Researcher: The target is an antibiotic biosynthesis monooxygenase from Actinomycetes. The site combines a helical surface, an adjoining strand and nearby loops, and the binder is a 117-residue nanobody.

Target sequence: MNESSAYVQVATIVAKTGDEDAVGRLLSECVAPSRAEAGVLRYDLARSARDPRRFVVYEVYRDRAARDAHRDSEHVQRLIVGDVLKRAETVEIAPFVPVSELV

Starting nanobody: QVQLVESGGGLVQSGDSLRLSCTASGRNHILVLMGWYRQAPGKRRELVADIDYDGSANYADSVKGRFTISRDNTKDTVYLQMNSLKPEDTAVYYCNAAALQDLQTYWGKGTQVTVSS

How should I read the results?

Modeller: Every structure and outcome is computed, and none has experimental confirmation. Numbering runs sequentially along each chain, without an antibody scheme. Each trial edits the nanobody and is compared with the working design, the best so far.

Researcher: Tag the L103A, T105L variant, edited in CDR3, as better, worse or a tie.

Modeller: Far worse, by prediction. L103 originally rests against the target's R71, while T105 lies along its T90 and V91, hydrogen-bonding to the V91 backbone. The variant cannot be placed reliably, and either edit could be responsible.

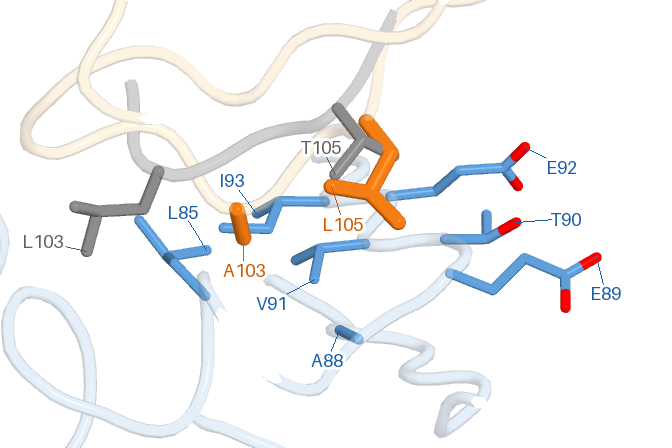
L103A and T105L overlaid on the earlier pose near target residues E89 to I93, with old side chains gray, new ones orange and the target's residues blue. Throughout, dashed lines are the polar contacts of just the one model drawn; the text counts only contacts that most of the models share.

Researcher: What are A98Y, D102Y and T105S in CDR3 likely to do to binding?

Modeller: Likely diminish it greatly. A98 only grazes the target's L85, and D102 its R71 and I93. Tyrosines may crowd those spots, and serine removes the methyl of T105, but no dependable pose emerges to separate these effects.

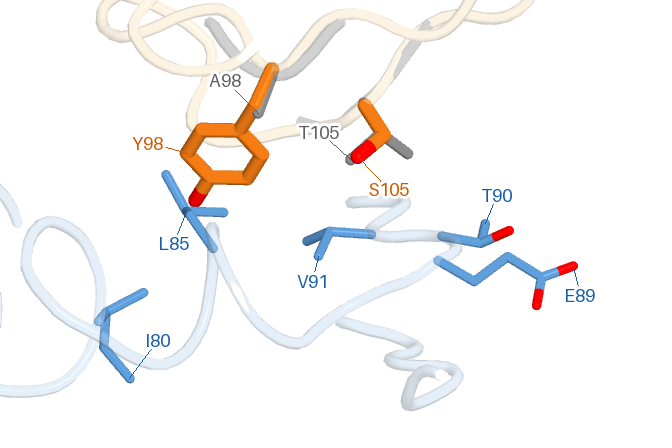
T105S and A98Y overlaid on the earlier pose, near target residues I80, L85 and V91.

Researcher: Claim: D52S, in CDR2, makes a better binder. Agree or disagree?

Modeller: Disagree; predicted binding is about equal. D52 forms a salt bridge with the target's K86, whereas serine makes no lasting contact. That bridge seems to contribute little. The working design keeps D52.

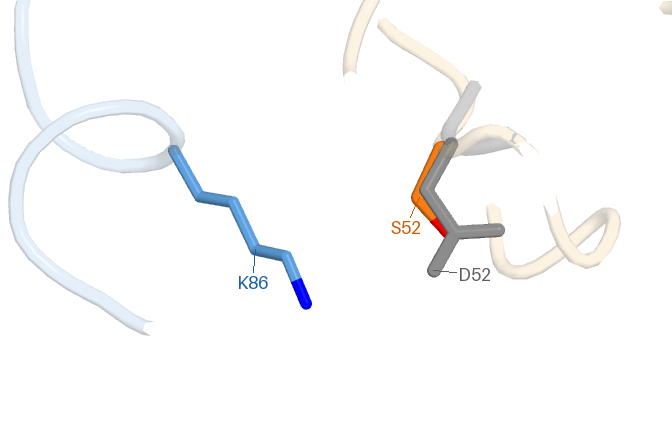
D52S beside the target's K86.

Researcher: Before I order I30T with L31Y, in CDR1, does the pair hurt binding?

Modeller: No, it is predicted to help. Neither position holds a steady target contact before or after, and the binder's Q104 loses its packing against the target's E92, so the contacts don't explain the gain. Both edits enter the working design.

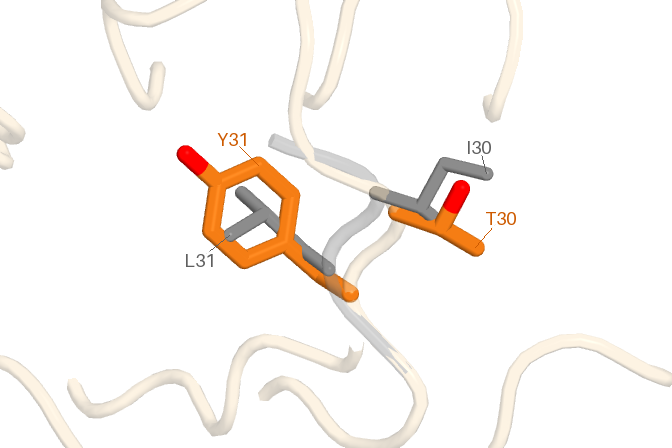
I30T and L31Y, with no target residue close enough to draw.

Researcher: Is L100A, in CDR3, neutral for binding?

Modeller: No, it is modelled as beneficial. Leucine presses against the target's V81, while alanine just brushes V81 and L85. Perhaps the smaller side chain lets the loop settle more comfortably against the helical surface. L100A carries forward.

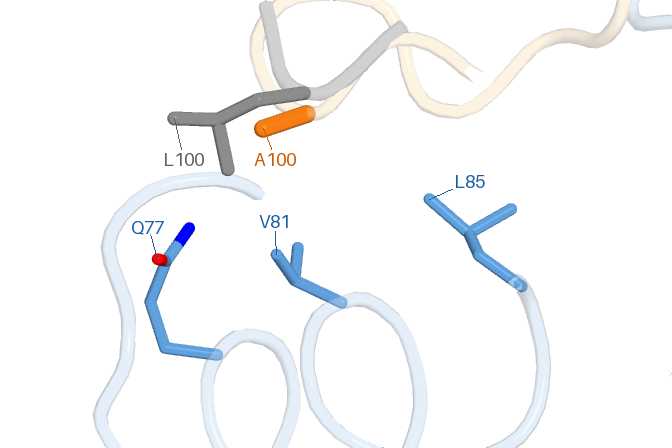
L100A near the target's Q77, V81 and L85.

Researcher: Is the L103E variant predicted to bind more strongly?

Modeller: No, it appears to bind far more weakly. In the working design, L103 now sits against the target's I80; with glutamate, the binder's placement becomes uncertain. Burying a charge against that hydrophobic surface is probably costly.

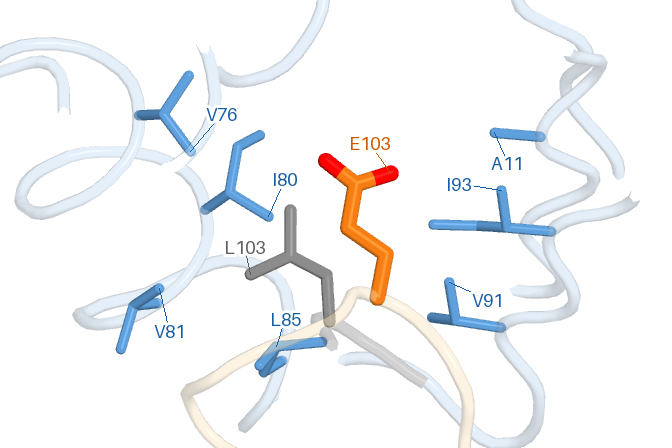
L103E overlaid on the earlier pose, near the target's I80, V81, L85 and I93.

Researcher: Better, worse or tie for V32L in CDR1 with D102Y?

Modeller: Far worse, as computed. Position 32 shifts from the target's L85 to V81, which the binder's L103 also picks up, and Y102 only skims R71 and I93, as aspartate does. The binder loses L47's contact with the target's K16, D52's bridge to K86 and Q104's hydrogen bond to I93. That suggests a broader shift, attributable to neither edit alone.

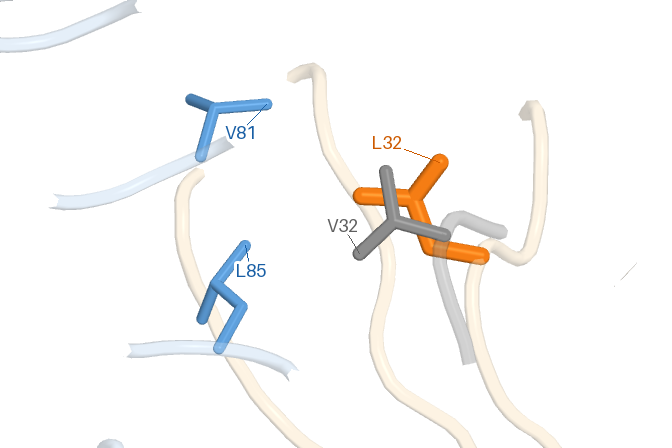
V32L beside the target's V81 and L85.

Researcher: What are V32Y, A99V and D102E likely to do?

Modeller: Likely weaken binding sharply. Y32 reaches the target's K86 as well as L85, but V99 loses alanine's light touch on L85, and E102 brushes only I93. The binder's framework R45 also loses its salt bridge to the target's E89, which may outweigh the extra packing.

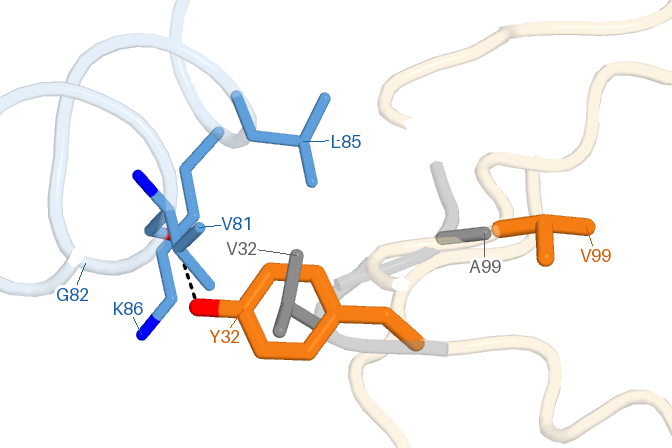
V32Y and A99V near the target's V81, L85 and K86.

Researcher: Claim: H29F in CDR1, Y53R in CDR2 and T105I together improve binding. Agree?

Modeller: Agree, the prediction is better. Positions 29 and 53 make no steady target contact either way. Isoleucine gives up threonine's side-chain hydrogen bond but keeps the backbone pairing with the target's V91, and extends its packing from T90 and V91 to A88 and E89. The binder's W107 gains contact with T90 and a hydrogen bond to the E89 backbone. Isoleucine is branched and suits strands, so it is a plausible contributor, though not isolated here. All three edits carry forward.

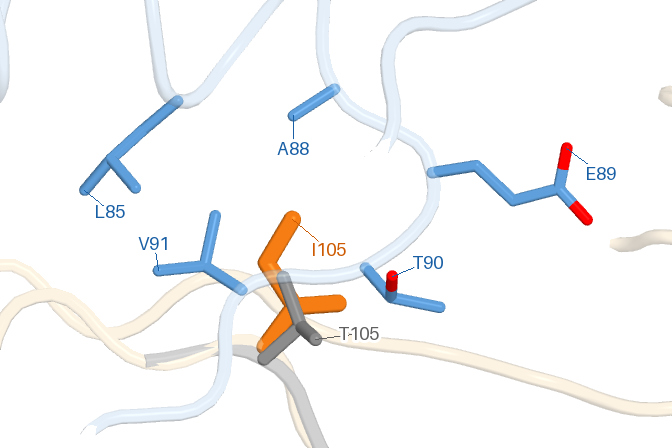
T105I along target residues A88 to V91.

Researcher: Before Q104F goes on the order sheet, does this CDR3 edit hurt?

Modeller: Yes, predicted binding suffers badly. Glutamine lies against the target's I93 and hydrogen-bonds to its backbone. A phenyl ring cannot supply that bond, which may be why the variant finds no convincing pose.

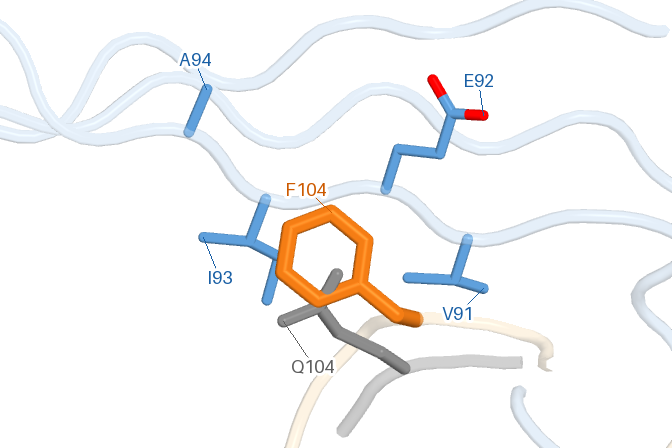
Q104F overlaid on the earlier pose, beside target residues V91 to A94.

Researcher: Is L103G with Q104R a neutral change?

Modeller: No, it is predicted to be very detrimental, with no trustworthy pose. Glycine removes the side chain that meets the target's I80, and arginine changes the length and charge of the one bonding to its I93. Either could unsettle CDR3.

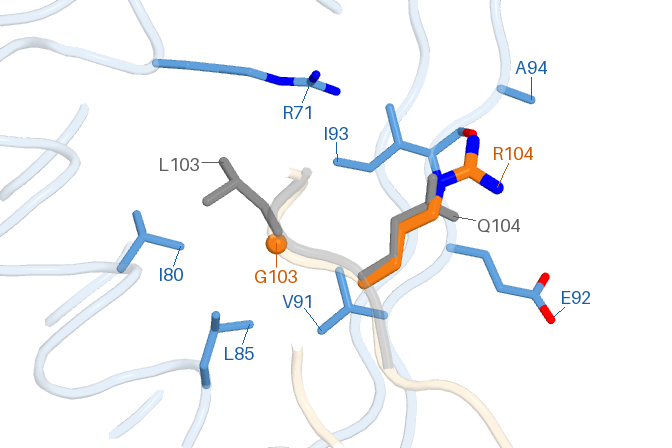
L103G and Q104R overlaid on the earlier pose, near the target's I80 and I93.

Researcher: Is the D52E, D102E, L103Y variant predicted to bind more strongly?

Modeller: No, far more weakly. E52 keeps the bridge to the target's K86 and adds packing, E102 forms a bridge to R71, and Y103 spreads over R71, I80, L85 and I93. Yet the binder loses L47's contact with the target's K16, Q104's bond to I93 and I105's contact with E89. The new contacts may come at the cost of the overall fit.

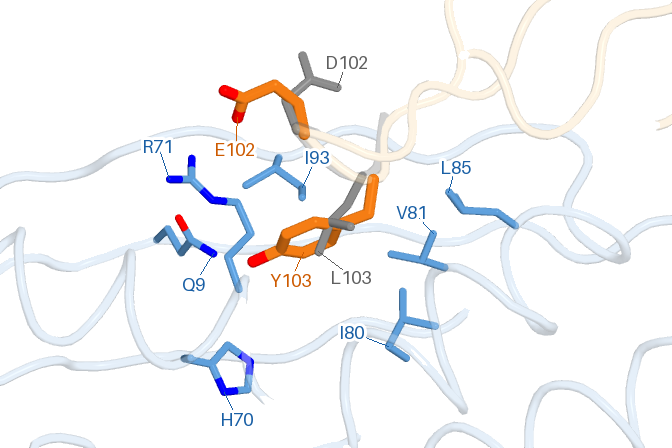
L103Y and D102E near the target's R71, I80, L85 and I93.

Researcher: How would you tag D50I in CDR2 with L103F and I105R?

Modeller: Far worse in the prediction, and the pose is unresolved. The edits remove D50's salt bridge to the target's K16, enlarge the residue facing I80 and put a charge where I105 lies along the strand. Their separate costs are unknown.

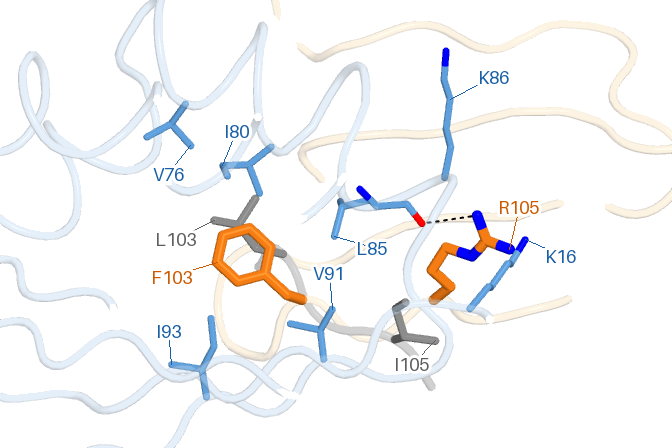
L103F and I105R near the target's I80, L85, V91 and I93.

Researcher: What is L33D, in CDR1, likely to do?

Modeller: Likely reduce binding greatly. Aspartate keeps leucine's contact with the target's K86 and adds a salt bridge to K16. However, the binder loses L47's packing against K16, Q104's against I93 and I105's backbone bond with V91. Leucine may suit the hydrocarbon stem of the target's lysine, supporting a fit that the new charge disturbs.

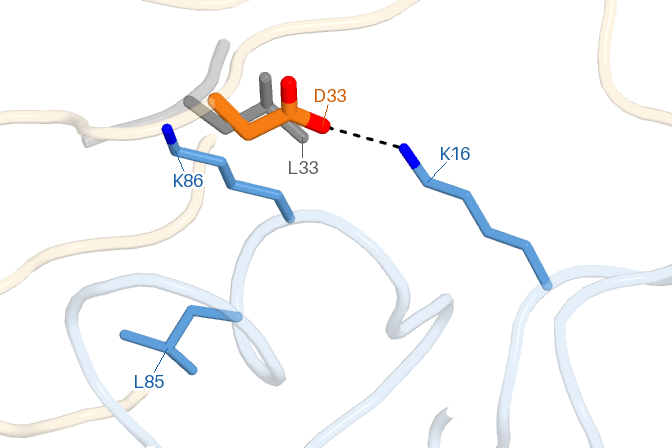
L33D near the target's K16, L85 and K86.

Researcher: Claim: V32I with L33E gives a better binder. Agree or disagree?

Modeller: Disagree; it is predicted to bind worse. I32 trades the target's L85 for V81 and K86. E33 still touches K86 and bridges to K16, while the binder's L47 again loses K16. This echoes L33D, though V32I may share the cost.

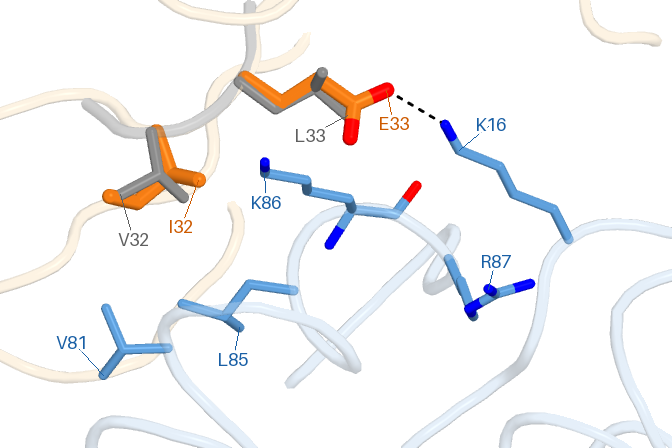
L33E and V32I near the target's K16, V81 and K86.

Researcher: Before I order L33P with Q104K, do they hurt binding?

Modeller: Yes, modelled binding drops. Proline contacts the target's L85 instead of K86, and lysine stays against I93 without glutamine's hydrogen bond. The binder's D52 gains packing with the target's K86, but V32 loses L85 and L47 loses K16. Both edited regions seem to fit less well.

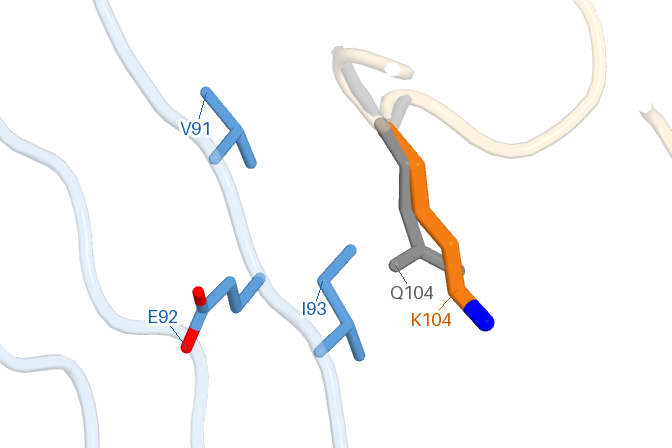
Q104K beside the target's V91, E92 and I93.

Researcher: Is D52S with I105G neutral?

Modeller: No, it is computed to be highly detrimental, leaving no credible pose. D52S alone is about neutral in the earlier design, so suspicion falls on I105G. Glycine removes the side chain covering the target's A88 to V91, and its flexibility may loosen the backbone pairing.

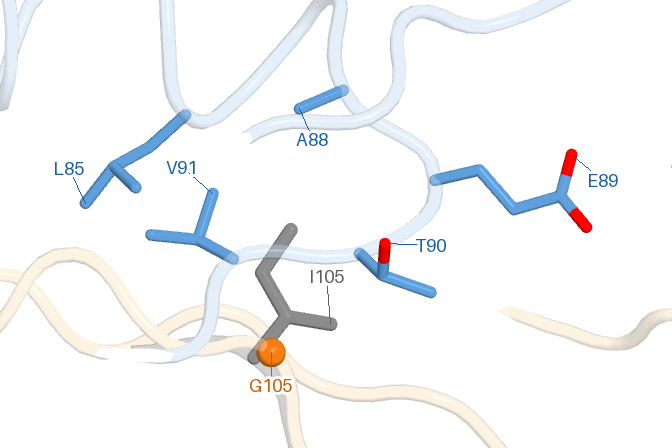
I105G overlaid on the earlier pose, along target residues A88 to V91.

Researcher: Is the L33W, A98V, L103M variant predicted to bind more strongly?

Modeller: No, it appears far weaker and cannot be positioned with confidence. The edits add bulk beside the target's K86 and L85 and put a more flexible chain against I80. Staying hydrophobic is evidently not enough here, though no single edit can be blamed.

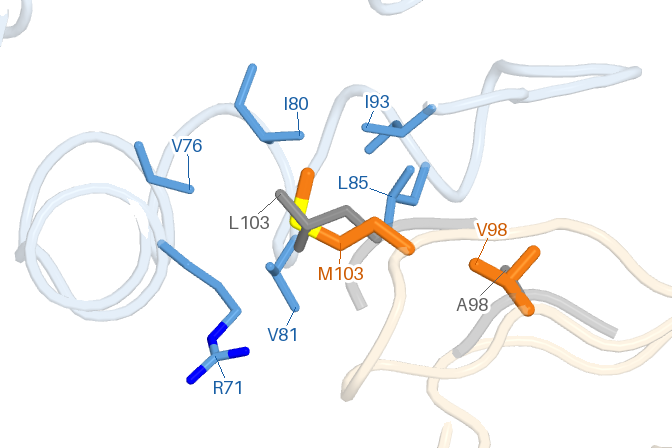
L103M and A98V near the target's I80, V81 and L85.

Researcher: Better, worse or tie for L33V with Q104A?

Modeller: Far worse, by prediction, with no reliable placement. Valine shortens the side chain meeting the target's K86, and alanine removes the amide that bonds to its I93. Either loss could matter.

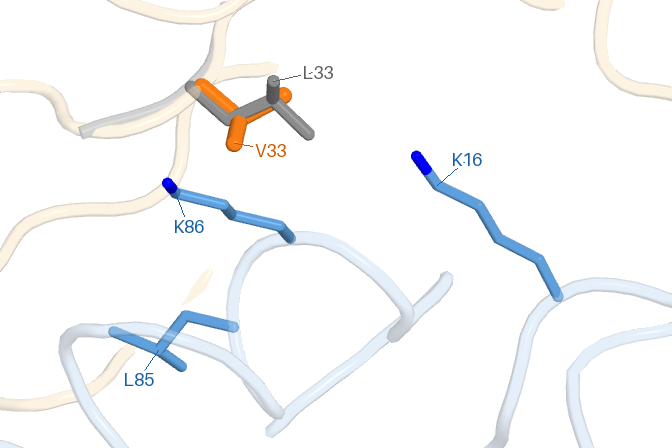
L33V near the target's K16, L85 and K86.

Researcher: Which design comes out best overall?

Modeller: The one carrying H29F, I30T, L31Y, Y53R, L100A and T105I. It is predicted to bind far better than the start, with a confidently modelled interface.

Final sequence: QVQLVESGGGLVQSGDSLRLSCTASGRNFTYVLMGWYRQAPGKRRELVADIDRDGSANYADSVKGRFTISRDNTKDTVYLQMNSLKPEDTAVYYCNAAAAQDLQIYWGKGTQVTVSS

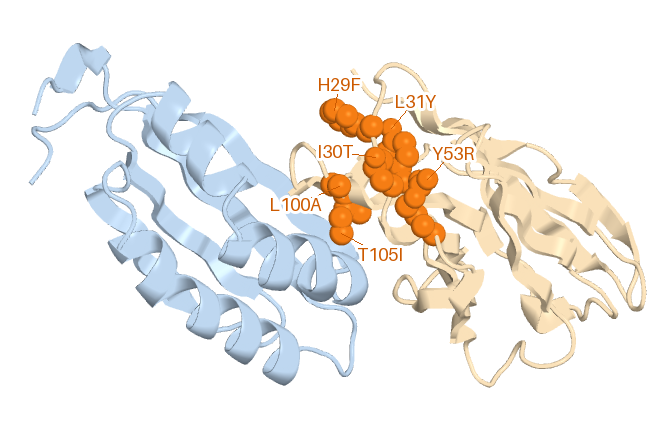
The final complex, with the target pale blue, the binder pale orange and side chains that differ from the start shown as orange spheres.

Researcher: What does this target want from a binder?

Modeller: The predictions favor a CDR3 that pairs with the target's strand. That means a branched hydrophobic I105 along the target's A88 to V91, Q104's amide bonding to the I93 backbone, L103 against I80, and a small alanine at binder position 100. In CDR1, they favor keeping V32 and L33 against the target's L85 and K86.

Around that core, the binder's Y37, R45 and W107 gather at the target's E89, while L47 and D50 meet its K16, although these positions are never tested alone. The bridge from the binder's D52 to the target's K86 looks dispensable.

The predictions argue against acids at binder positions 33 and 103 and phenylalanine at 104. Every variant that replaces L33, L103 or Q104 fares worse, though most carry other edits too. Above all, they discourage adding a salt bridge or extra packing at the expense of the existing fit along the strand and around the target's K16.